Designing a minibinder against a putative protease/amidase from Alteromonadales

How can a small protein grip a surface where charged side chains, aromatic rings and exposed backbone lie close together? Covering nonpolar surface is favorable, but polar groups that lose their water need new partners. This is the problem posed by the site on a putative intracellular protease/amidase from Alteromonadales, whose sequence here may represent a single domain.

Target sequence: MFKVIGLLWFMLLSAFTEQALANMNNSGKVLFILSADKHGYYLPEVVEPYQHIINNGYSVEFASPDGRPGRPVAYKLLSKQAQADYKIMRKNSNIDLPTPLKSIQPKDYIAFYVPGGAGPMFDLAGHPEMARLSLAFLAQDKIISAVCHGPAAFVDIKNADGNYLVSGLKVTAKSNAEEGRWARQNYAFLLQDKLQAQGAQFTYTSPGEPYVIHDNGVLTGQNPKSALPTAIVLIKLLQKDRS

Starting binder, 76 residues: MKLTDTEDGIEVEKDGDDYILRYRGKEARVNTKTYILKVNYKSKNITVDLDPLLDYQGGNLLKVAKVYAKDILEKL

Predicted starting complex, target first:
Amino acid sequence: MFKVIGLLWFMLLSAFTEQALANMNNSGKVLFILSADKHGYYLPEVVEPYQHIINNGYSVEFASPDGRPGRPVAYKLLSKQAQADYKIMRKNSNIDLPTPLKSIQPKDYIAFYVPGGAGPMFDLAGHPEMARLSLAFLAQDKIISAVCHGPAAFVDIKNADGNYLVSGLKVTAKSNAEEGRWARQNYAFLLQDKLQAQGAQFTYTSPGEPYVIHDNGVLTGQNPKSALPTAIVLIKLLQKDRS
Amino acid sequence: MKLTDTEDGIEVEKDGDDYILRYRGKEARVNTKTYILKVNYKSKNITVDLDPLLDYQGGNLLKVAKVYAKDILEKL
Repeated sequence: MFKVIGLLWFMLLSAFTEQALANMNNSGKVLFILSADKHGYYLPEVVEPYQHIINNGYSVEFASPDGRPGRPVAYKLLSKQAQADYKIMRKNSNIDLPTPLKSIQPKDYIAFYVPGGAGPMFDLAGHPEMARLSLAFLAQDKIISAVCHGPAAFVDIKNADGNYLVSGLKVTAKSNAEEGRWARQNYAFLLQDKLQAQGAQFTYTSPGEPYVIHDNGVLTGQNPKSALPTAIVLIKLLQKDRS
Repeated sequence: MKLTDTEDGIEVEKDGDDYILRYRGKEARVNTKTYILKVNYKSKNITVDLDPLLDYQGGNLLKVAKVYAKDILEKL
């Protein structure tokens, strides 16, 4: 009897400590979805969100359409600290060898985030895997997020009822007022126009000022200055849902 | 007209449609119509198209050009 009680107590204590270690290491995994297009993704919209998410005890995995590494742009526009943070991120993550989108199983992640840059306008807009993942995450009450041109990942997605995913949602993205000469000459559409044509309630603030909005599991930020605020709101939403 | 940038010690001069950016005895040129930055130094010729980056910097050509010129000229 005492030997059996001691063994049961030891097994319960071992299970408790294993559960405690798992809880400390498993605050959840956020998926960062990068464009692999030659036009690149905007690195300042990756580094600060990544660092904030890591600092709050979450992990990050990078994905791209075919698992090809994307083209980071604007490294030189990072602060010295952000350049150092980027080097650490490359060492500690799979950003240089992303997971293909088709291999992503929604059950393994608590949310996803799409940074901007020009690339998403070319290879994430209308992508079938973005439709699969966005609908699956929302059906599981998980947040989908994007900033700047990252919301291009949400265009052309239809719900089971045939309506666009963004129809009736309050969203933001790179506004028409913030699109410059290069964008107007090179994009097939302006992102604000496309979202509005698909029924989104597009909202935004003054050009260059940060703006973030959450509606029914869709979290969007307007521009580069909105990237860190978007990650801050994401973490707050994840922490509220855990309660 | 010559302008000294007190933040980074980059001297700026306008020459027609170009800004000339000088740093550590070396120079870069950025064209205000094309937004192309060029550095020619000894046998090295470096070209950077800044136009796509301006969409993310409020169209501020001189700010972006100073960052890129300083980084390139510092490494030459």

All structures and binding changes here are computed, with nothing measured. Each mutant is compared with the parent sequence, the best design up to that point, and every substitution is in the binder.

What does p.Asp71Met, in helix 2, do?

Prediction: The modelled interaction gets much weaker. Asp71 lies against the target's Lys76 and forms a salt bridge with it, whereas the mutant has no reliable docked position. Neutral methionine cannot pair with that charge, which probably explains the loss.

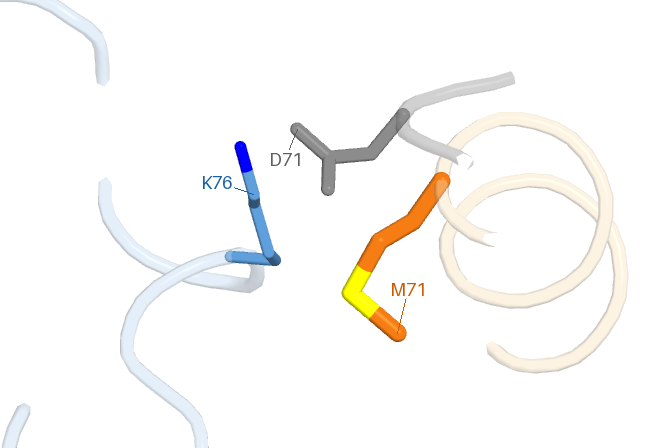
Substitution p.Asp71Met beside target Lys76, with the old side chain gray, the new one orange and target residues blue. Here and below, any dashes link polar atoms that lie close in one sampled model; only those that persist from model to model count as bonds in the text.

How does p.Asp51Met, in helix 1, fare?

Prediction: Predicted binding is essentially unchanged. Asp51 forms a salt bridge with the target's Arg181 and touches Trp182; methionine rests against both. Binder Asp55 also loses its hydrogen bond to the target's Gly180 backbone. Nonpolar contact may offset the polar losses, and the parent sequence stays.

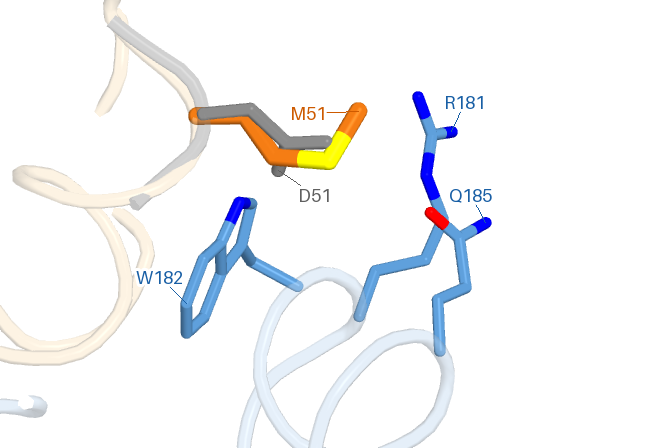
Substitution p.Asp51Met with target Arg181, Trp182 and Gln185.

What follows from p.Pro52Tyr, in helix 1?

Prediction: Predicted binding is improved. Proline touches only the target's Trp182. Tyrosine keeps that contact, reaches Val73 and Ala118, and hydrogen-bonds to the backbone of His39 and Ala118. The larger side chain seems to fill unused space, and this mutant becomes the parent sequence.

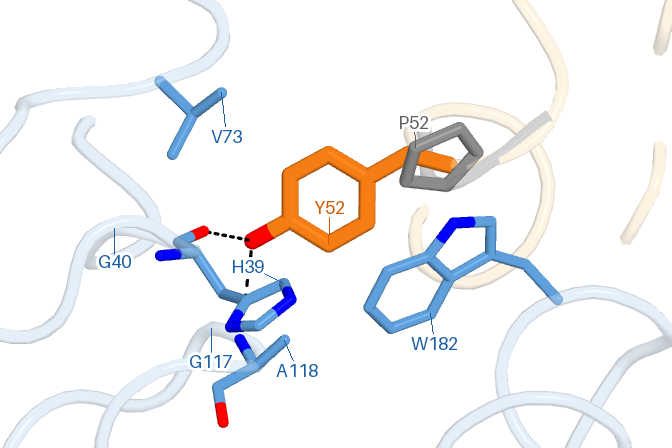
Substitution p.Pro52Tyr with target His39, Gly40, Val73, Gly117, Ala118 and Trp182.

What happens with p.Leu53His + p.Tyr68Leu, in helices 1 and 2?

Prediction: Predicted binding is sharply reduced. In the parent sequence, Leu53 covers the target's Ala74, and Tyr68 lies along Lys76 and Leu77. The mutant cannot be placed with confidence. Added polarity at 53 or the missing ring at 68 could be responsible.

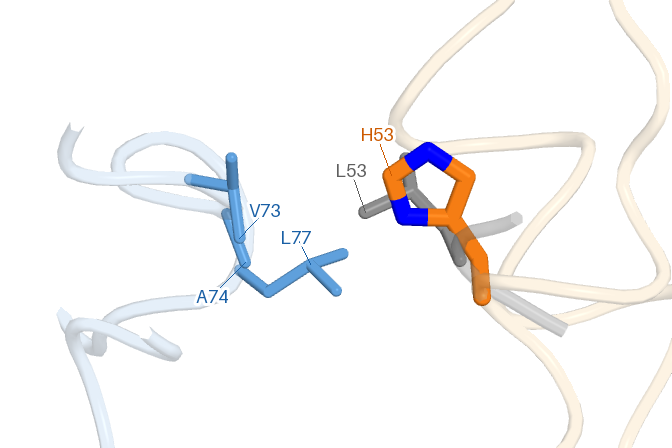
Substitution p.Leu53His with target Val73, Ala74 and Leu77.

How does the loop pair p.Lys33Gln + p.Thr34Gln compare?

Prediction: The modelled interaction gets weaker. Position 33 keeps its backbone hydrogen bond to the target's Arg181, and Gln34 gains one where threonine only grazed that residue. These contacts do not explain the decline.

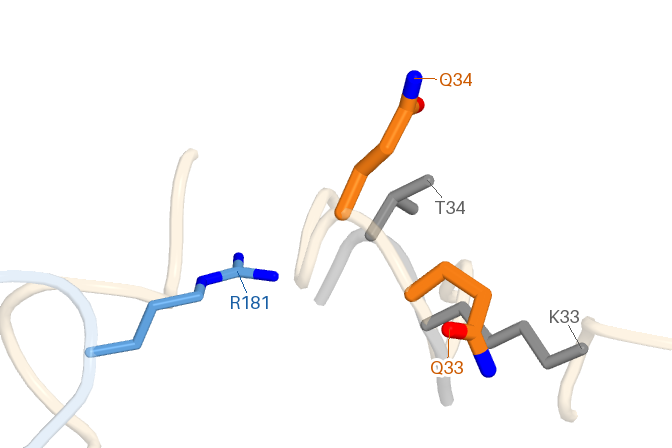
Substitutions p.Lys33Gln + p.Thr34Gln with target Arg181.

What is the effect of p.Asp55Gly + p.Tyr68His, in helices 1 and 2?

Prediction: There is a large reduction in predicted binding, and no dependable complex emerges. Asp55 normally touches the target's Gly180, hydrogen-bonds to the Ala183 backbone, and bonds to Lys174 through its own backbone. Glycine removes the side chain and may loosen the helix, while histidine offers target Lys76 and Leu77 a smaller, more polar ring. Either could matter.

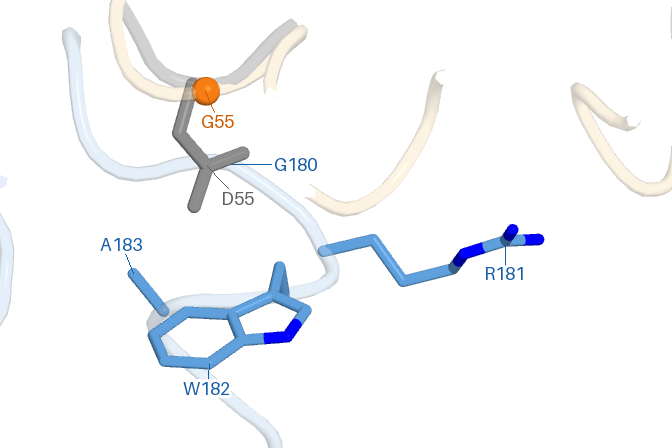
Substitution p.Asp55Gly, overlaid on the parent sequence's pose, with target Gly180, Arg181, Trp182 and Ala183.

What does p.Val67Leu do in helix 2?

Prediction: The modelled interaction becomes far weaker. Valine sits against the target's Lys76 and Leu77, but leucine hardly reaches them. Binder Tyr56 also loses its packing against target His149 and a hydrogen bond to Tyr187, suggesting that the longer side chain shifts how the binder sits.

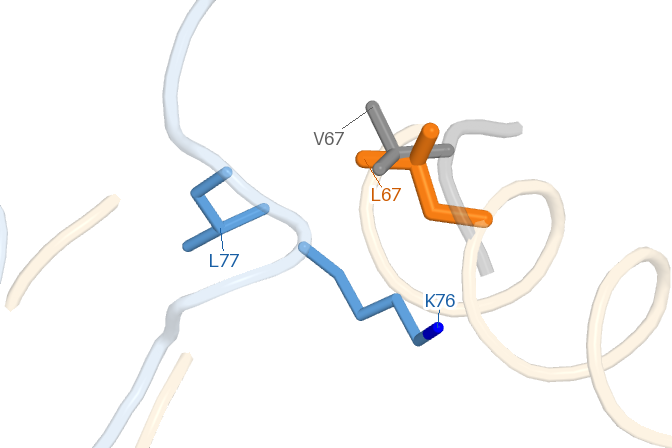
Substitution p.Val67Leu with target Lys76 and Leu77.

What comes of p.Lys33Val + p.Tyr68Asp, in the loop and helix 2?

Prediction: Predicted binding is greatly reduced, leaving the binder's placement uncertain. In the parent sequence, the Lys33 backbone bonds to the target's Arg181, and Tyr68 covers Lys76 and Leu77. Aspartate may suit that leucine poorly, but the valine's contribution cannot be separated.

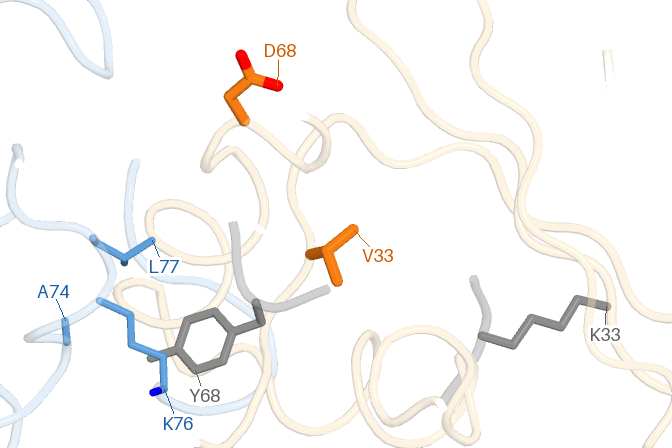
Substitutions p.Lys33Val + p.Tyr68Asp, overlaid on the parent sequence's pose, with target Ala74, Lys76 and Leu77.

How does p.Lys33Glu + p.Asp55Gln fare?

Prediction: The modelled interaction weakens drastically, with no trustworthy arrangement of the complex. Glutamate reverses the charge near the target's Arg181. Glutamine is longer than aspartate and neutral, so it may miss the hydrogen bond to the target's Ala183 backbone. Neither substitution can be singled out.

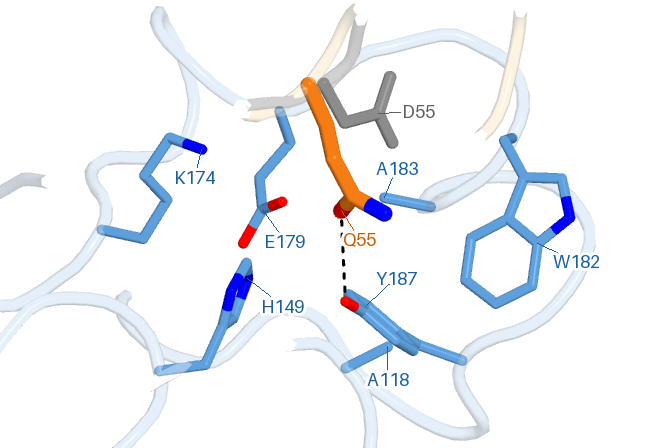
Substitution p.Asp55Gln with target Ala118, His149, Lys174, Glu179, Trp182, Ala183 and Tyr187.

What does p.Asp51Met do with Tyr52 next to it?

Prediction: Predicted binding is improved. Methionine again trades the salt bridge for packing against the target's Arg181 and Trp182. This time binder Tyr52 gains contact with target His39, and binder Asp55 gains hydrogen bonds to the backbone of Arg181 and Trp182. The substitution's value apparently depends on its neighbor. Met51 joins the parent sequence.

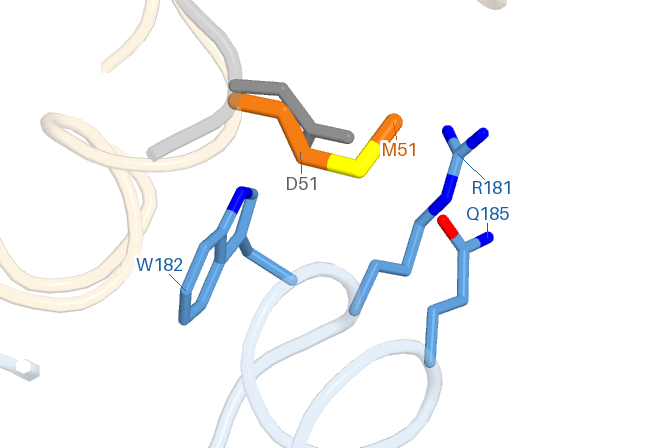
Substitution p.Asp51Met with target Arg181, Trp182 and Gln185.

What happens with p.Asp55Ser?

Prediction: Predicted binding is heavily reduced, and the mutant finds no convincing position. Asp55 now hydrogen-bonds along the target's backbone from Gly180 to Ala183, despite the nearby negative charge of Glu179. A carboxylate is well suited to backbone NH groups, and a short, neutral serine probably cannot replace it.

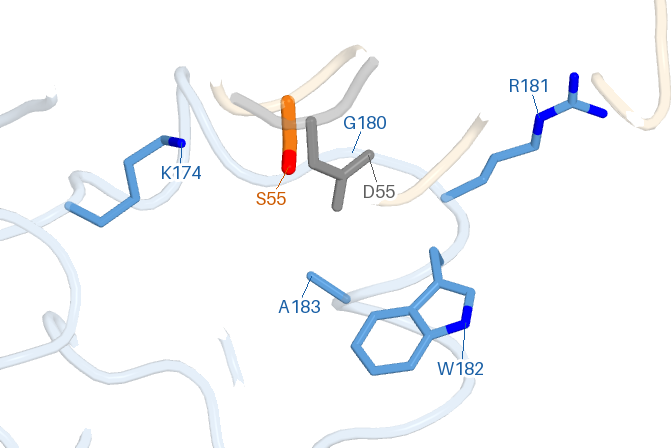
Substitution p.Asp55Ser with target Lys174, Gly180, Arg181, Trp182 and Ala183.

What is the effect of p.Val67Asn?

Prediction: The modelled interaction is much weaker, and its geometry is unresolved. A polar amide replaces the valine lying against the target's Lys76 and Leu77. Together with the leucine result, this suggests that both shape and nonpolar character matter here.

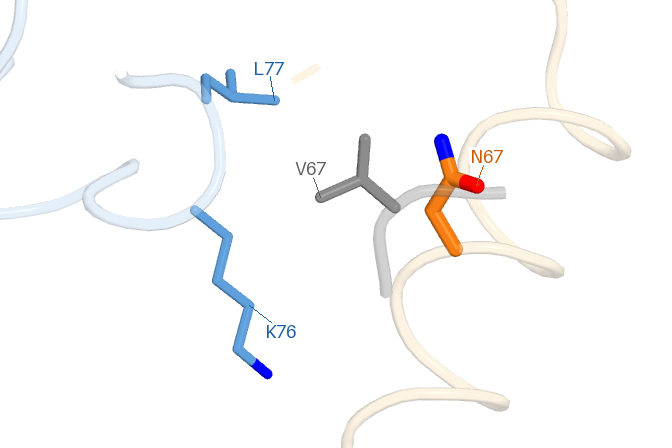
Substitution p.Val67Asn with target Lys76 and Leu77.

How does p.Tyr52Leu compare?

Prediction: Predicted binding stays about level. Leucine keeps contact with the target's Ala118 and Trp182, but gives up His39, Val73 and tyrosine's hydrogen bonds. Nonpolar bulk against Ala118 and Trp182 may therefore supply most of this position's value. The parent sequence keeps Tyr52.

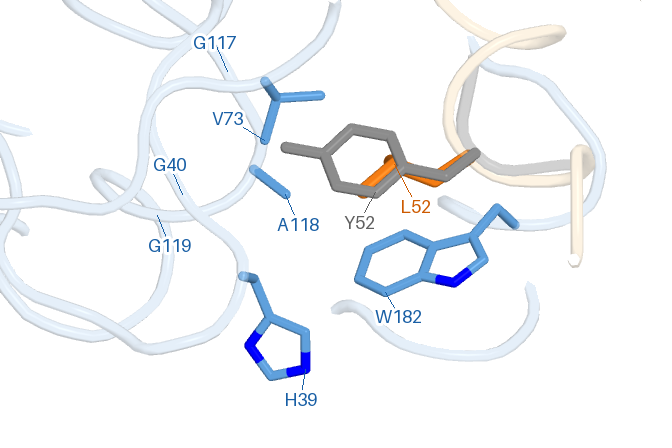
Substitution p.Tyr52Leu with target His39, Gly40, Val73, Gly117, Ala118, Gly119 and Trp182.

What follows from p.Met51His + p.Tyr68Met?

Prediction: Predicted binding is reduced by a wide margin, with no credible docking. Histidine may fit the target's Arg181 and Trp182 less readily than flexible methionine does, while position 68 loses its ring against Lys76 and Leu77. The cause remains open.

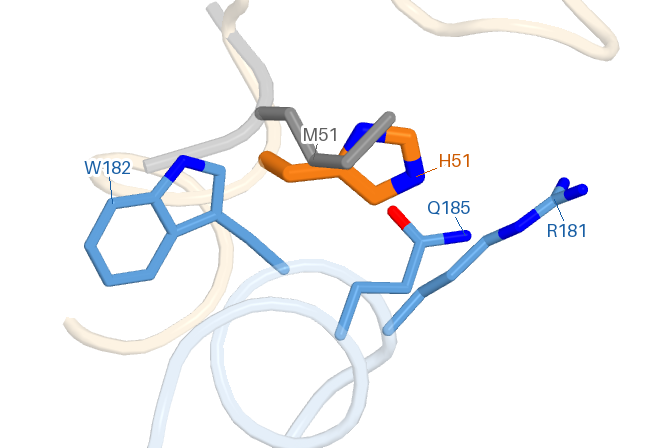
Substitution p.Met51His with target Arg181, Trp182 and Gln185.

What does p.Tyr56Phe + p.Gln57Glu do, where helix 1 meets the next loop?

Prediction: The modelled interaction gets stronger. Phenylalanine keeps tyrosine's packing against the target's Tyr42, Gly117, Cys148, His149 and Pro224, while dropping its hydrogen bonds to His149, Tyr187 and the backbone of Gly117 and Ala118. Glutamate, like glutamine, bonds to target Tyr42 and touches Leu77. Burying a hydroxyl may have cost more than it returned, or the charged glutamate may accept a hydrogen bond better. Both substitutions are kept, and neither can be credited alone.

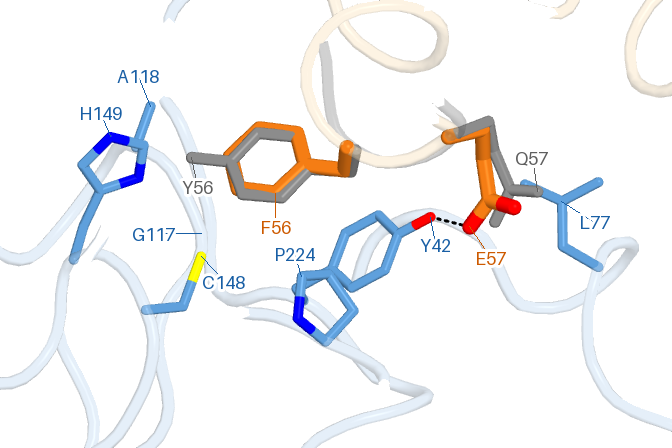
Substitutions p.Tyr56Phe + p.Gln57Glu with target Tyr42, Leu77, Gly117, Ala118, Cys148, His149 and Pro224.

The best design overall carries p.Asp51Met + p.Pro52Tyr + p.Tyr56Phe + p.Gln57Glu. Its predicted binding is greatly improved over the start, and its interface is modelled with confidence.

Final binder: MKLTDTEDGIEVEKDGDDYILRYRGKEARVNTKTYILKVNYKSKNITVDLMYLLDFEGGNLLKVAKVYAKDILEKL

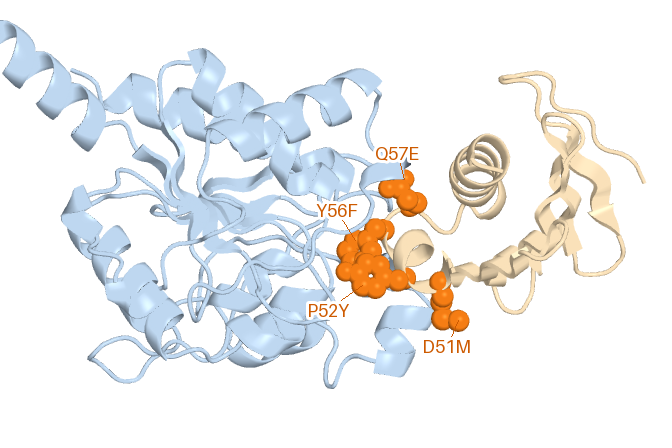
The final complex, with the target pale blue, the binder pale orange and side chains that differ from the start as orange spheres.

So what does this target want from a binder? Around helix 1, the predictions favor methionine at 51 against the target's Arg181 and Trp182, supported by a bulky residue at 52, either tyrosine or leucine. They favor aspartate at 55 to meet the target's backbone from Gly180 to Ala183. An aromatic ring at 56 sits among target Tyr42, Cys148, His149 and Pro224, with Phe56 plus Glu57 the preferred pairing.

In helix 2, the predictions favor compact, nonpolar Val67 and negatively charged Asp71 against the target's Lys76 and Leu77 patch. Keeping Tyr68, Leu53 and the binder's Lys33 loop is prudent, although those positions change only in paired substitutions. The predictions argue against losing the carboxylate at 55 or 71, lengthening or adding polarity to 67, and assuming that an extra hydrogen bond always helps.